The target is profilin from Aspergillus.

Target sequence: MGSGQFDKAAILSYDISDVEAQSPTFKISKEEIAGLKAAFASPGSAFQTGFTVGGDKFVAIKADDRSLYGKKGKEGIVVVKAVSCVMVAHHGEAVQTTNAATVVENLVDYINNPR

Starting binder sequence: SNVLARVAAIGLGAGYSARVILNILESIERIIEKYGRGPRAIRAADKVLDRFEAEFARDLGDPEIARRTAIELKRVVFRYLN

The two are predicted to dock like this:
Amino acid sequence: MGSGQFDKAAILSYDISDVEAQSPTFKISKEEIAGLKAAFASPGSAFQTGFTVGGDKFVAIKADDRSLYGKKGKEGIVVVKAVSCVMVAHHGEAVQTTNAATVVENLVDYINNPR
Amino acid sequence: SNVLARVAAIGLGAGYSARVILNILESIERIIEKYGRGPRAIRAADKVLDRFEAEFARDLGDPEIARRTAIELKRVVFRYLN
């Protein structure tokens, strides 16, 4: 049970305008939300400028219309759009971002179409 | 957003594994399917979330994190089922 990969998470509104829920320590500012919205609107730009979440700047390693993966050293951030919201999850240094991202992608798939 | 997304975010932030998070989501879906909303669903969810709290406390060896997480999960789930 205790092999979880993340330490902070949040839910943004589907239009990427506000925080709907968050871990107590995961403060995401309105400026940061606007930056995420811009990155989804122009994924190519995200690779050039990176993006900020929770006061930390991340280098984009994947960016498309659904998913945004970022790295800050060995830490990472995974942002995935669902139909009804956007899921944001942060992982620490002992975690590979692409493995962590698969977890969030699968959870979003389930949330979009539960059995 | 929906209750499943909120539950998933709480689980992720607390360090739950994907398997545990999916089990919780599936349990909530089964409760809703069987009872709908209301007092019977809330009682069933209370018991299920207590069970997950106990399992998580054992697996992590940190009963305080498990207790705080269960409180947060119950708040979200009971609000939805009420």

Nothing here is measured: every structure and every effect on binding is a model's prediction.

## Design 1

How does the starting binder, the first parent, respond to mutating leucine 4 to isoleucine and glutamate 29 to aspartate?

Prediction: It becomes far less likely to bind, by the model. Both original side chains, on separate helices, touch target Pro114. The mutant cannot be placed reliably, so contacts do not show which change matters.

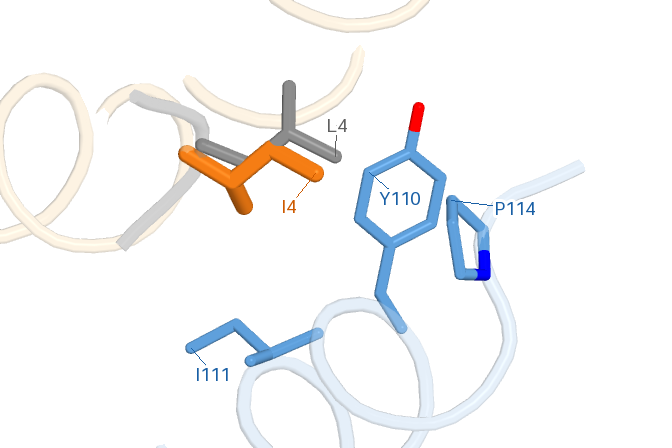
Leucine 4 (gray) to isoleucine (orange), with target Tyr110, Ile111 and Pro114 (blue). These views use one predicted model apiece and draw its polar contacts as dashes; the description keeps to bonds found in a majority of the models.

## Design 2

What follows from changing the binder's glycine 13 to alanine and valine 20 to leucine?

Prediction: The design scores below the parent. Ala13 gains contact with target Lys8, while Leu20 finds no lasting partner. Binder Ala5 and Arg6 lose their packing against target Ile111 and Glu20 respectively, suggesting that added bulk disturbs the first helix's fit.

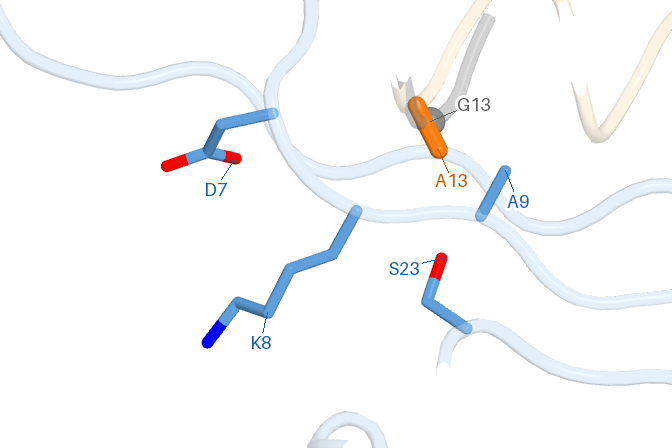
Glycine 13 to alanine, with target Asp7, Lys8, Ala9 and Ser23.

## Design 3

What is the effect of mutating alanine 8 to threonine and glutamate 26 to arginine?

Prediction: The pair is predicted to be beneficial, and this design becomes the parent. In the first helix, Ala8 only grazes the target, whereas Thr8 rests against target Met87, Leu107 and Ile111, plausibly filling a hydrophobic gap. Arg26, in the second helix, keeps glutamate's contact with target Tyr110. Either mutation could contribute.

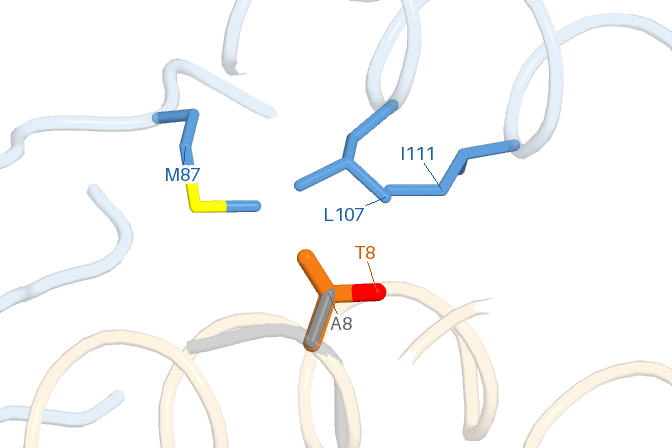
Alanine 8 to threonine, with target Met87, Leu107 and Ile111.

## Design 4

How does the binder fare with asparagine 2 to phenylalanine and leucine 12 to glycine?

Prediction: It scores far below the parent, with no dependable bound structure. The parent's Leu12 covers target Phe6, Met87 and Leu107. Glycine has no side chain to do this, a likely cost, though the change in the opening loop may also matter.

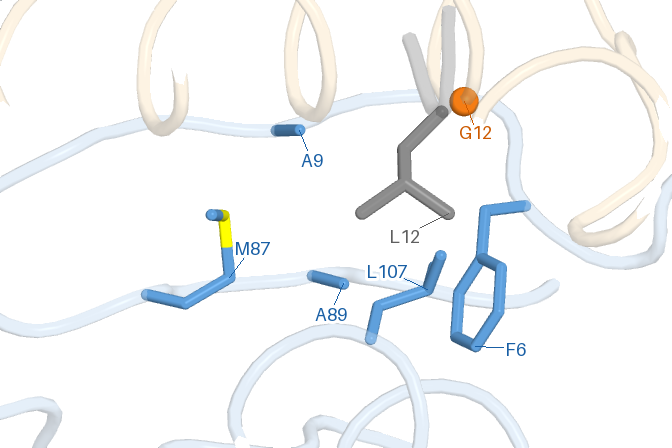
Leucine 12 to glycine, overlaid on the parent's pose, with target Phe6, Met87 and Leu107.

## Design 5

What happens on changing alanine 5 to leucine and leucine 25 to methionine?

Prediction: Binding is much less likely, by the model. In the parent, Ala5 sits against target Ile111 and Leu25 against target Tyr110. Leucine may overfill the space at position 5, or flexible methionine may pack less well; the mutant's placement is too uncertain to tell.

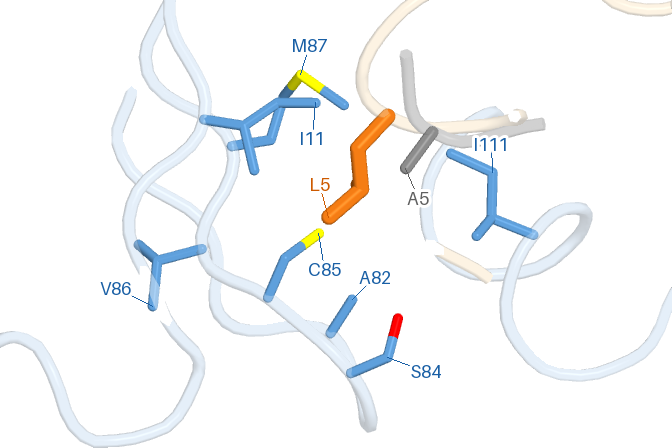
Alanine 5 to leucine, overlaid on the parent's pose, with target Ile11, Cys85, Met87 and Ile111.

## Design 6

Where do serine 1 to arginine and glutamate 29 to aspartate leave the binder?

Prediction: They leave it scoring far below the parent. Ser1 hydrogen-bonds to target Glu20 and touches target Ile11 and Cys85, whereas Arg1 holds no stable contact. The shorter Asp29 keeps a hydrogen bond to target Tyr110 but stops packing against that residue and Pro114. Both losses may count.

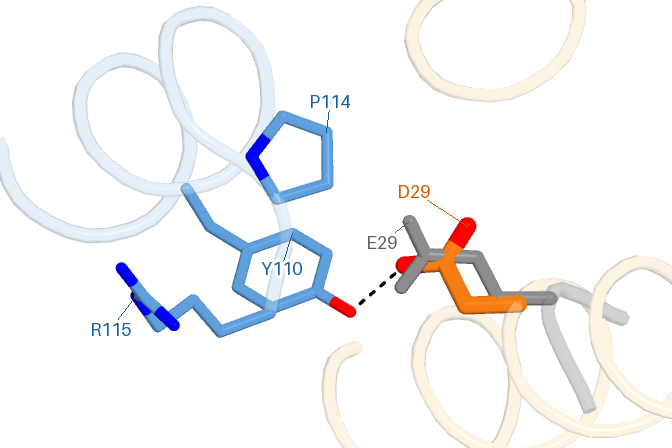
Glutamate 29 to aspartate, with target Tyr110, Pro114 and Arg115.

## Design 7

What comes of mutating leucine 22 to tyrosine and phenylalanine 56 to methionine?

Prediction: This design scores above the parent and replaces it. In the second helix, Tyr22 retains leucine's packing against target Leu107 and Tyr110 and adds hydrogen bonds to the backbone of target Asn106 and Leu107. In the third helix, Met56 reaches target Gly2, where Phe56 has no lasting contact. The gain may draw on both.

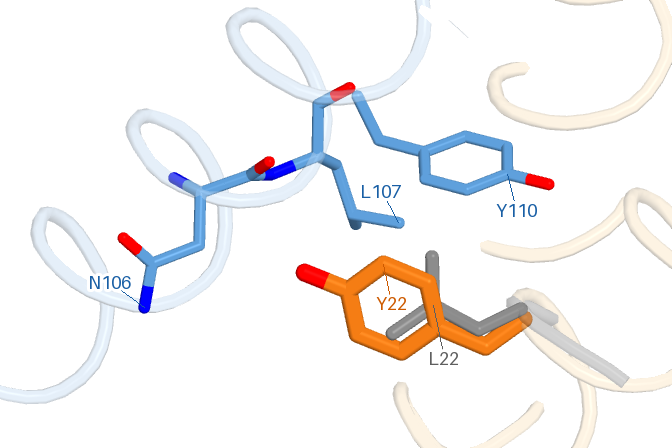
Leucine 22 to tyrosine, with target Asn106, Leu107 and Tyr110.

## Design 8

How do glutamate 29 to glycine and aspartate 59 to methionine affect the binder?

Prediction: Together they are predicted to be neutral, and the parent stays. Gly29 gives up the hydrogen bond to target Tyr110, and Met59, in the third helix, loses one to the backbone of target Gly2. Neither bond seems essential.

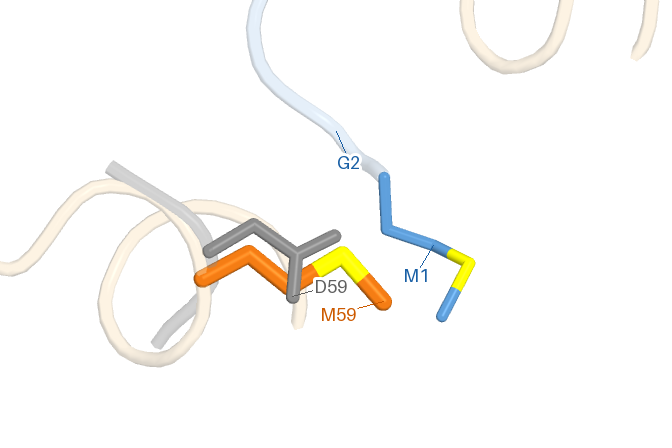
Aspartate 59 to methionine, with target Met1 and Gly2.

## Design 9

What results from threonine 8 to tyrosine together with leucine 25 to methionine?

Prediction: The combination is predicted to be strongly deleterious, and no convincing complex emerges. A tyrosine ring may be too large where Thr8 fits against target Met87, Leu107 and Ile111. However, Met25, replacing a leucine that touches target Tyr110, also appears in design 5 and could explain both results.

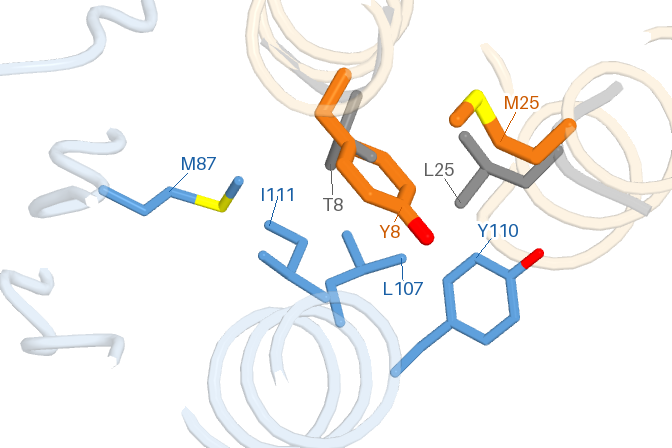
Threonine 8 to tyrosine and leucine 25 to methionine, with target Met87, Leu107, Tyr110 and Ile111.

## Design 10

How does a design with leucine 4 to tyrosine and glutamate 29 to histidine compare?

Prediction: It is more likely to bind, by the model, and becomes the parent. Leu4 packs only against target Pro114, while Tyr4 spans target Tyr110, Ile111 and Pro114. His29 trades the hydrogen bond to target Tyr110 for packing against target Pro114 and Arg115. The two rings plausibly cover this end of the target more fully.

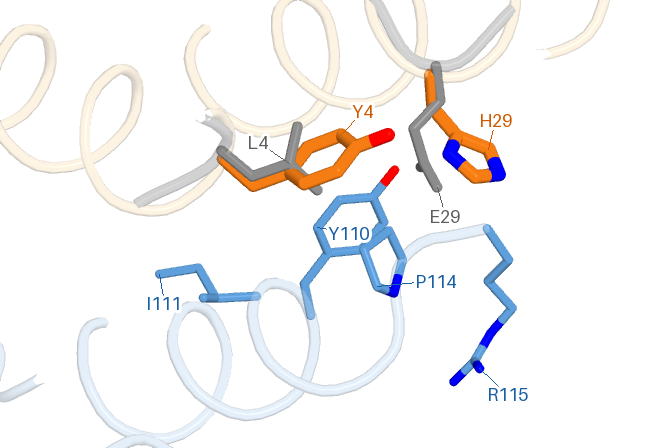
Leucine 4 to tyrosine and glutamate 29 to histidine, with target Tyr110, Ile111, Pro114 and Arg115.

## Design 11

What do glycine 15 to lysine and aspartate 59 to leucine do?

Prediction: The design scores about level with the parent, which is kept. In the binder's loop, Lys15 preserves the backbone hydrogen bond with target Gly4, adds another and touches target Asp7. Leu59 contacts target Gly2 as aspartate does. The extra contacts bring no evident gain.

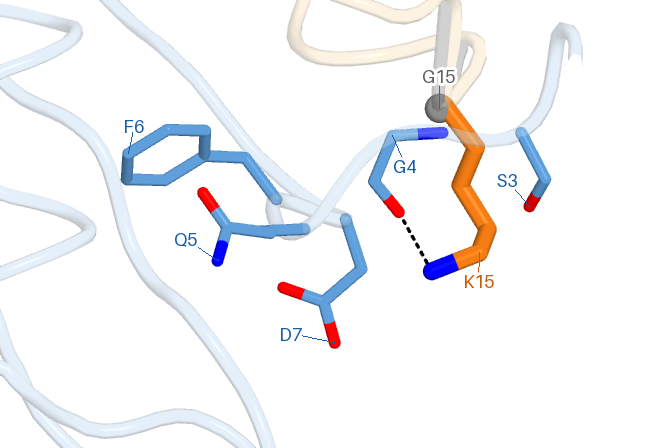
Glycine 15 to lysine, with target Gly4, Phe6 and Asp7.

## Design 12

What is expected from glycine 13 to serine and histidine 29 to arginine?

Prediction: The mutant is far less likely to bind, by the model. Arg29 loses histidine's contact with target Pro114 and lies against target Tyr110 and Arg115, where the two positive charges may repel. Ser13, like glycine, only brushes the target. The binder shifts, and its Ser1 and Arg6 each lose a hydrogen bond with target Glu20.

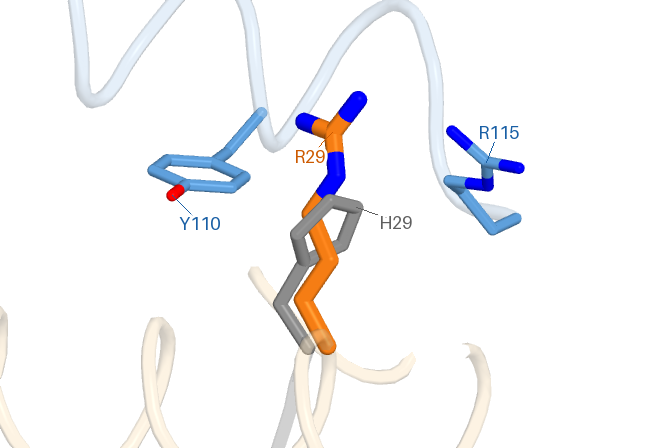
Histidine 29 to arginine, the parent overlaid on the new pose, with target Tyr110 and Arg115.

## Design 13

How does the binder respond to glycine 15 to serine and tyrosine 16 to phenylalanine?

Prediction: The effect is predicted to be neutral, so neither mutation is kept. Ser15 maintains the backbone bond with target Gly4 and adds hydrogen bonds to the backbone of target Ser3 and Phe6. Either ring at binder position 16 merely skims the target, which may explain the tolerance there.

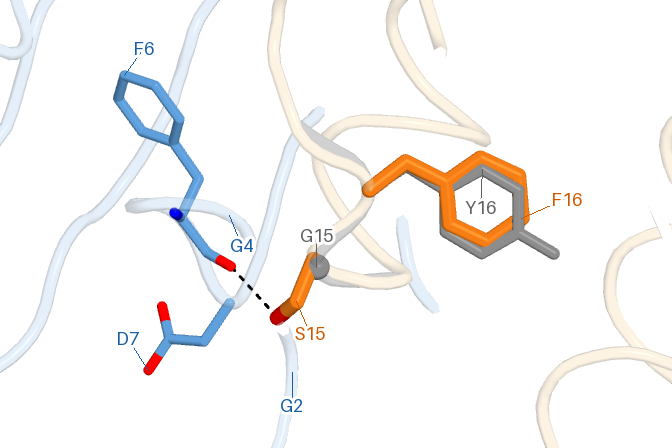
Glycine 15 to serine and tyrosine 16 to phenylalanine, with target Gly2, Gly4, Phe6 and Asp7.

## Design 14

What follows from asparagine 2 to threonine and alanine 5 to lysine?

Prediction: The design scores far below the parent. Thr2 loses asparagine's hydrogen bond to the backbone of target Ile111. Lys5 exchanges alanine's packing on that residue for a salt bridge with target Glu20 and contacts with target Ser84 and Cys85. The binder moves, perhaps to accommodate lysine, and its Arg6 loses contacts with target Ile11 and Glu20.

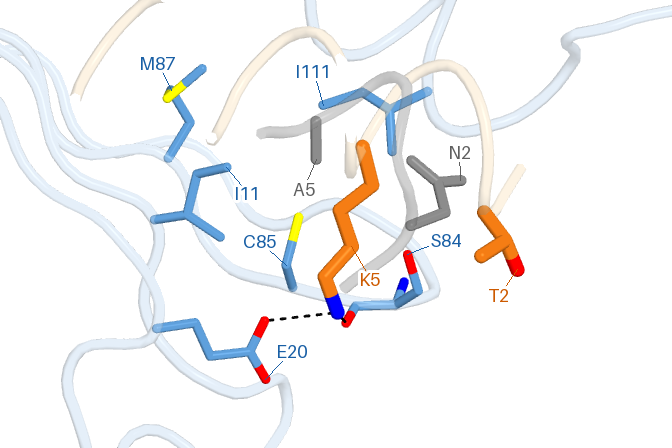
Alanine 5 to lysine and asparagine 2 to threonine, with target Glu20, Ser84, Cys85 and Ile111.

## Design 15

What is the effect of tyrosine 4 to phenylalanine and tyrosine 16 to asparagine?

Prediction: Binding is about as likely as before, by the model, and the parent remains. Phe4 covers target Tyr110, Ile111 and Pro114 just as Tyr4 does, suggesting that the ring matters more than its hydroxyl. Binder position 16 still makes only glancing contact.

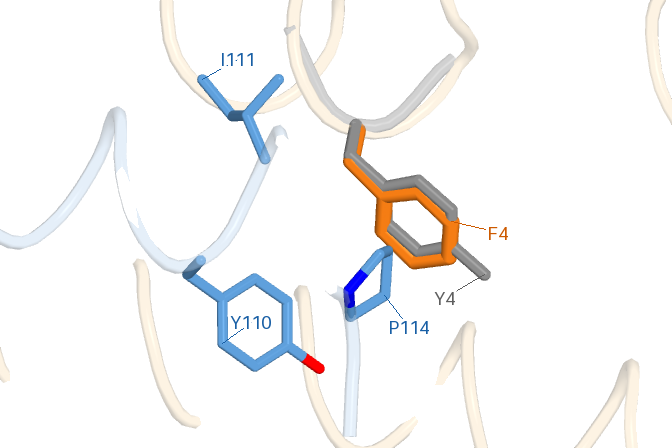
Tyrosine 4 to phenylalanine, with target Tyr110, Ile111 and Pro114.

## Design 16

How does the binder fare with serine 1 to leucine and tyrosine 4 to valine?

Prediction: These mutations are predicted to be highly deleterious, leaving the binder without a reliable placement. Leucine lacks the hydroxyl that Ser1 can offer target Glu20, and valine is probably too short to replace Tyr4 across target Tyr110, Ile111 and Pro114.

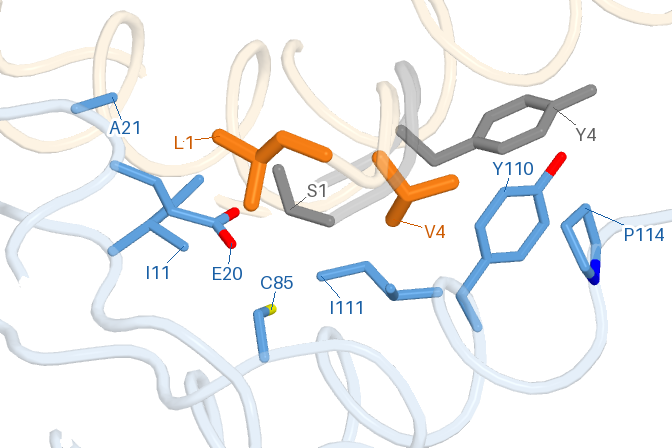
Serine 1 to leucine and tyrosine 4 to valine, overlaid on the parent's pose, with target Glu20, Cys85, Tyr110 and Pro114.

## Design 17

What happens with leucine 12 to phenylalanine and leucine 60 to phenylalanine?

Prediction: The result scores far below the parent. Phe12 keeps contact with target Met87 and gains target Ala9, but loses target Phe6 and Leu107, so a flat ring may suit this patch poorly. In the binder's third helix, position 60 switches from target Ser3 to Met1 and Gly2, which may also contribute.

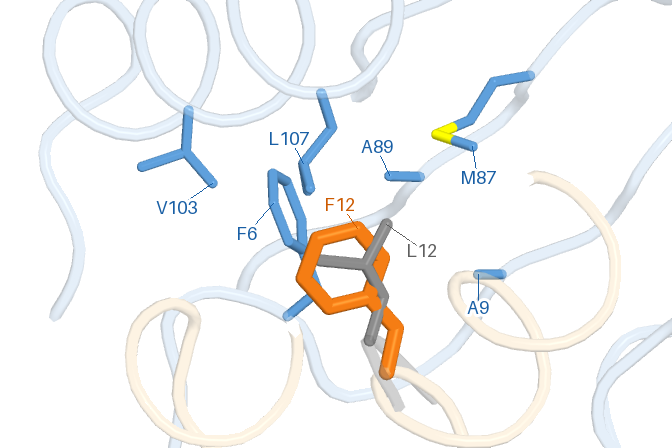
Leucine 12 to phenylalanine, with target Phe6, Ala9, Met87 and Leu107.

## Design 18

What comes of alanine 5 to glycine and tyrosine 16 to histidine?

Prediction: The pair is predicted to be neutral, and the parent is retained. Gly5 loses most of alanine's contact with target Ile111, and His16, like tyrosine, hardly meets the target. Binder position 5 appears to tolerate shrinking better than growing.

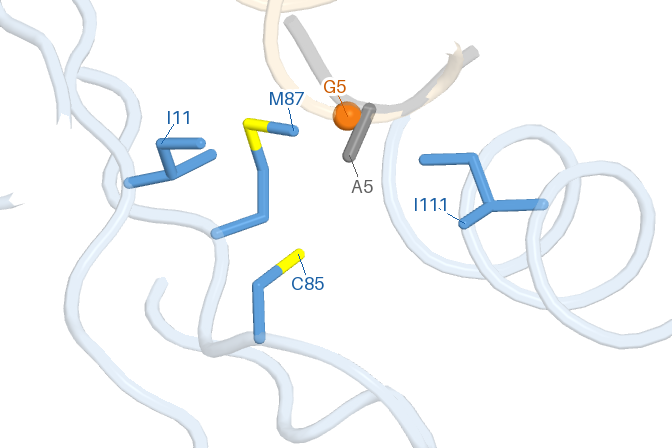
Alanine 5 to glycine, with target Ile11, Cys85, Met87 and Ile111.

## What the predictions favor

Design 10 is the best overall and scores far above the start. It includes the mutations of designs 3 and 7, and so carries Tyr4, Thr8, Tyr22, Arg26, His29 and Met56.

Final binder sequence: SNVYARVTAIGLGAGYSARVIYNILRSIHRIIEKYGRGPRAIRAADKVLDRFEAEMARDLGDPEIARRTAIELKRVVFRYLN

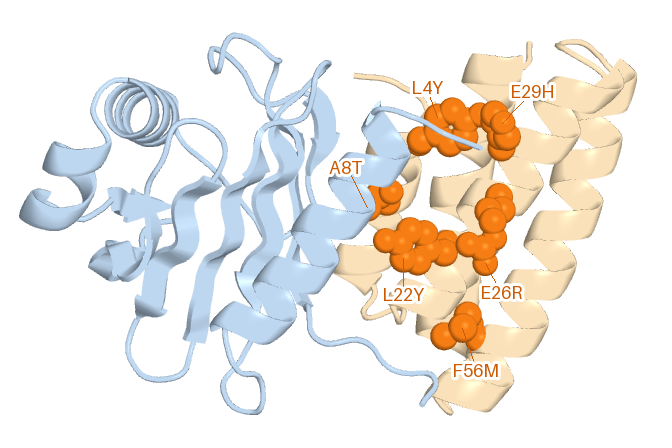
The final complex, target in pale blue and binder in pale orange, with side chains that differ from the start as orange spheres.

Because every design changes two residues, preferences at single positions are inferences. The predictions favor a binder whose first helix fits closely over target Phe6, Ile11, Met87, Leu107 and Ile111, with leucine at 12, a modest side chain such as threonine at 8 and a very small one at 5. Along target Asn106 to Arg115, they favor an aromatic ring at binder position 4, tyrosine at 22 for both packing and hydrogen bonding, leucine at 25 and histidine at 29. Binder Ser1 and Arg6 supply hydrogen bonds to target Glu20, while binder positions 15, 16 and 59 accept varied chemistry.

The predictions disfavor binders with bulky residues at 1, 5 or 8, isoleucine or valine at 4, glycine or phenylalanine at 12, alanine or serine at 13, methionine at 25, and aspartate or arginine at 29.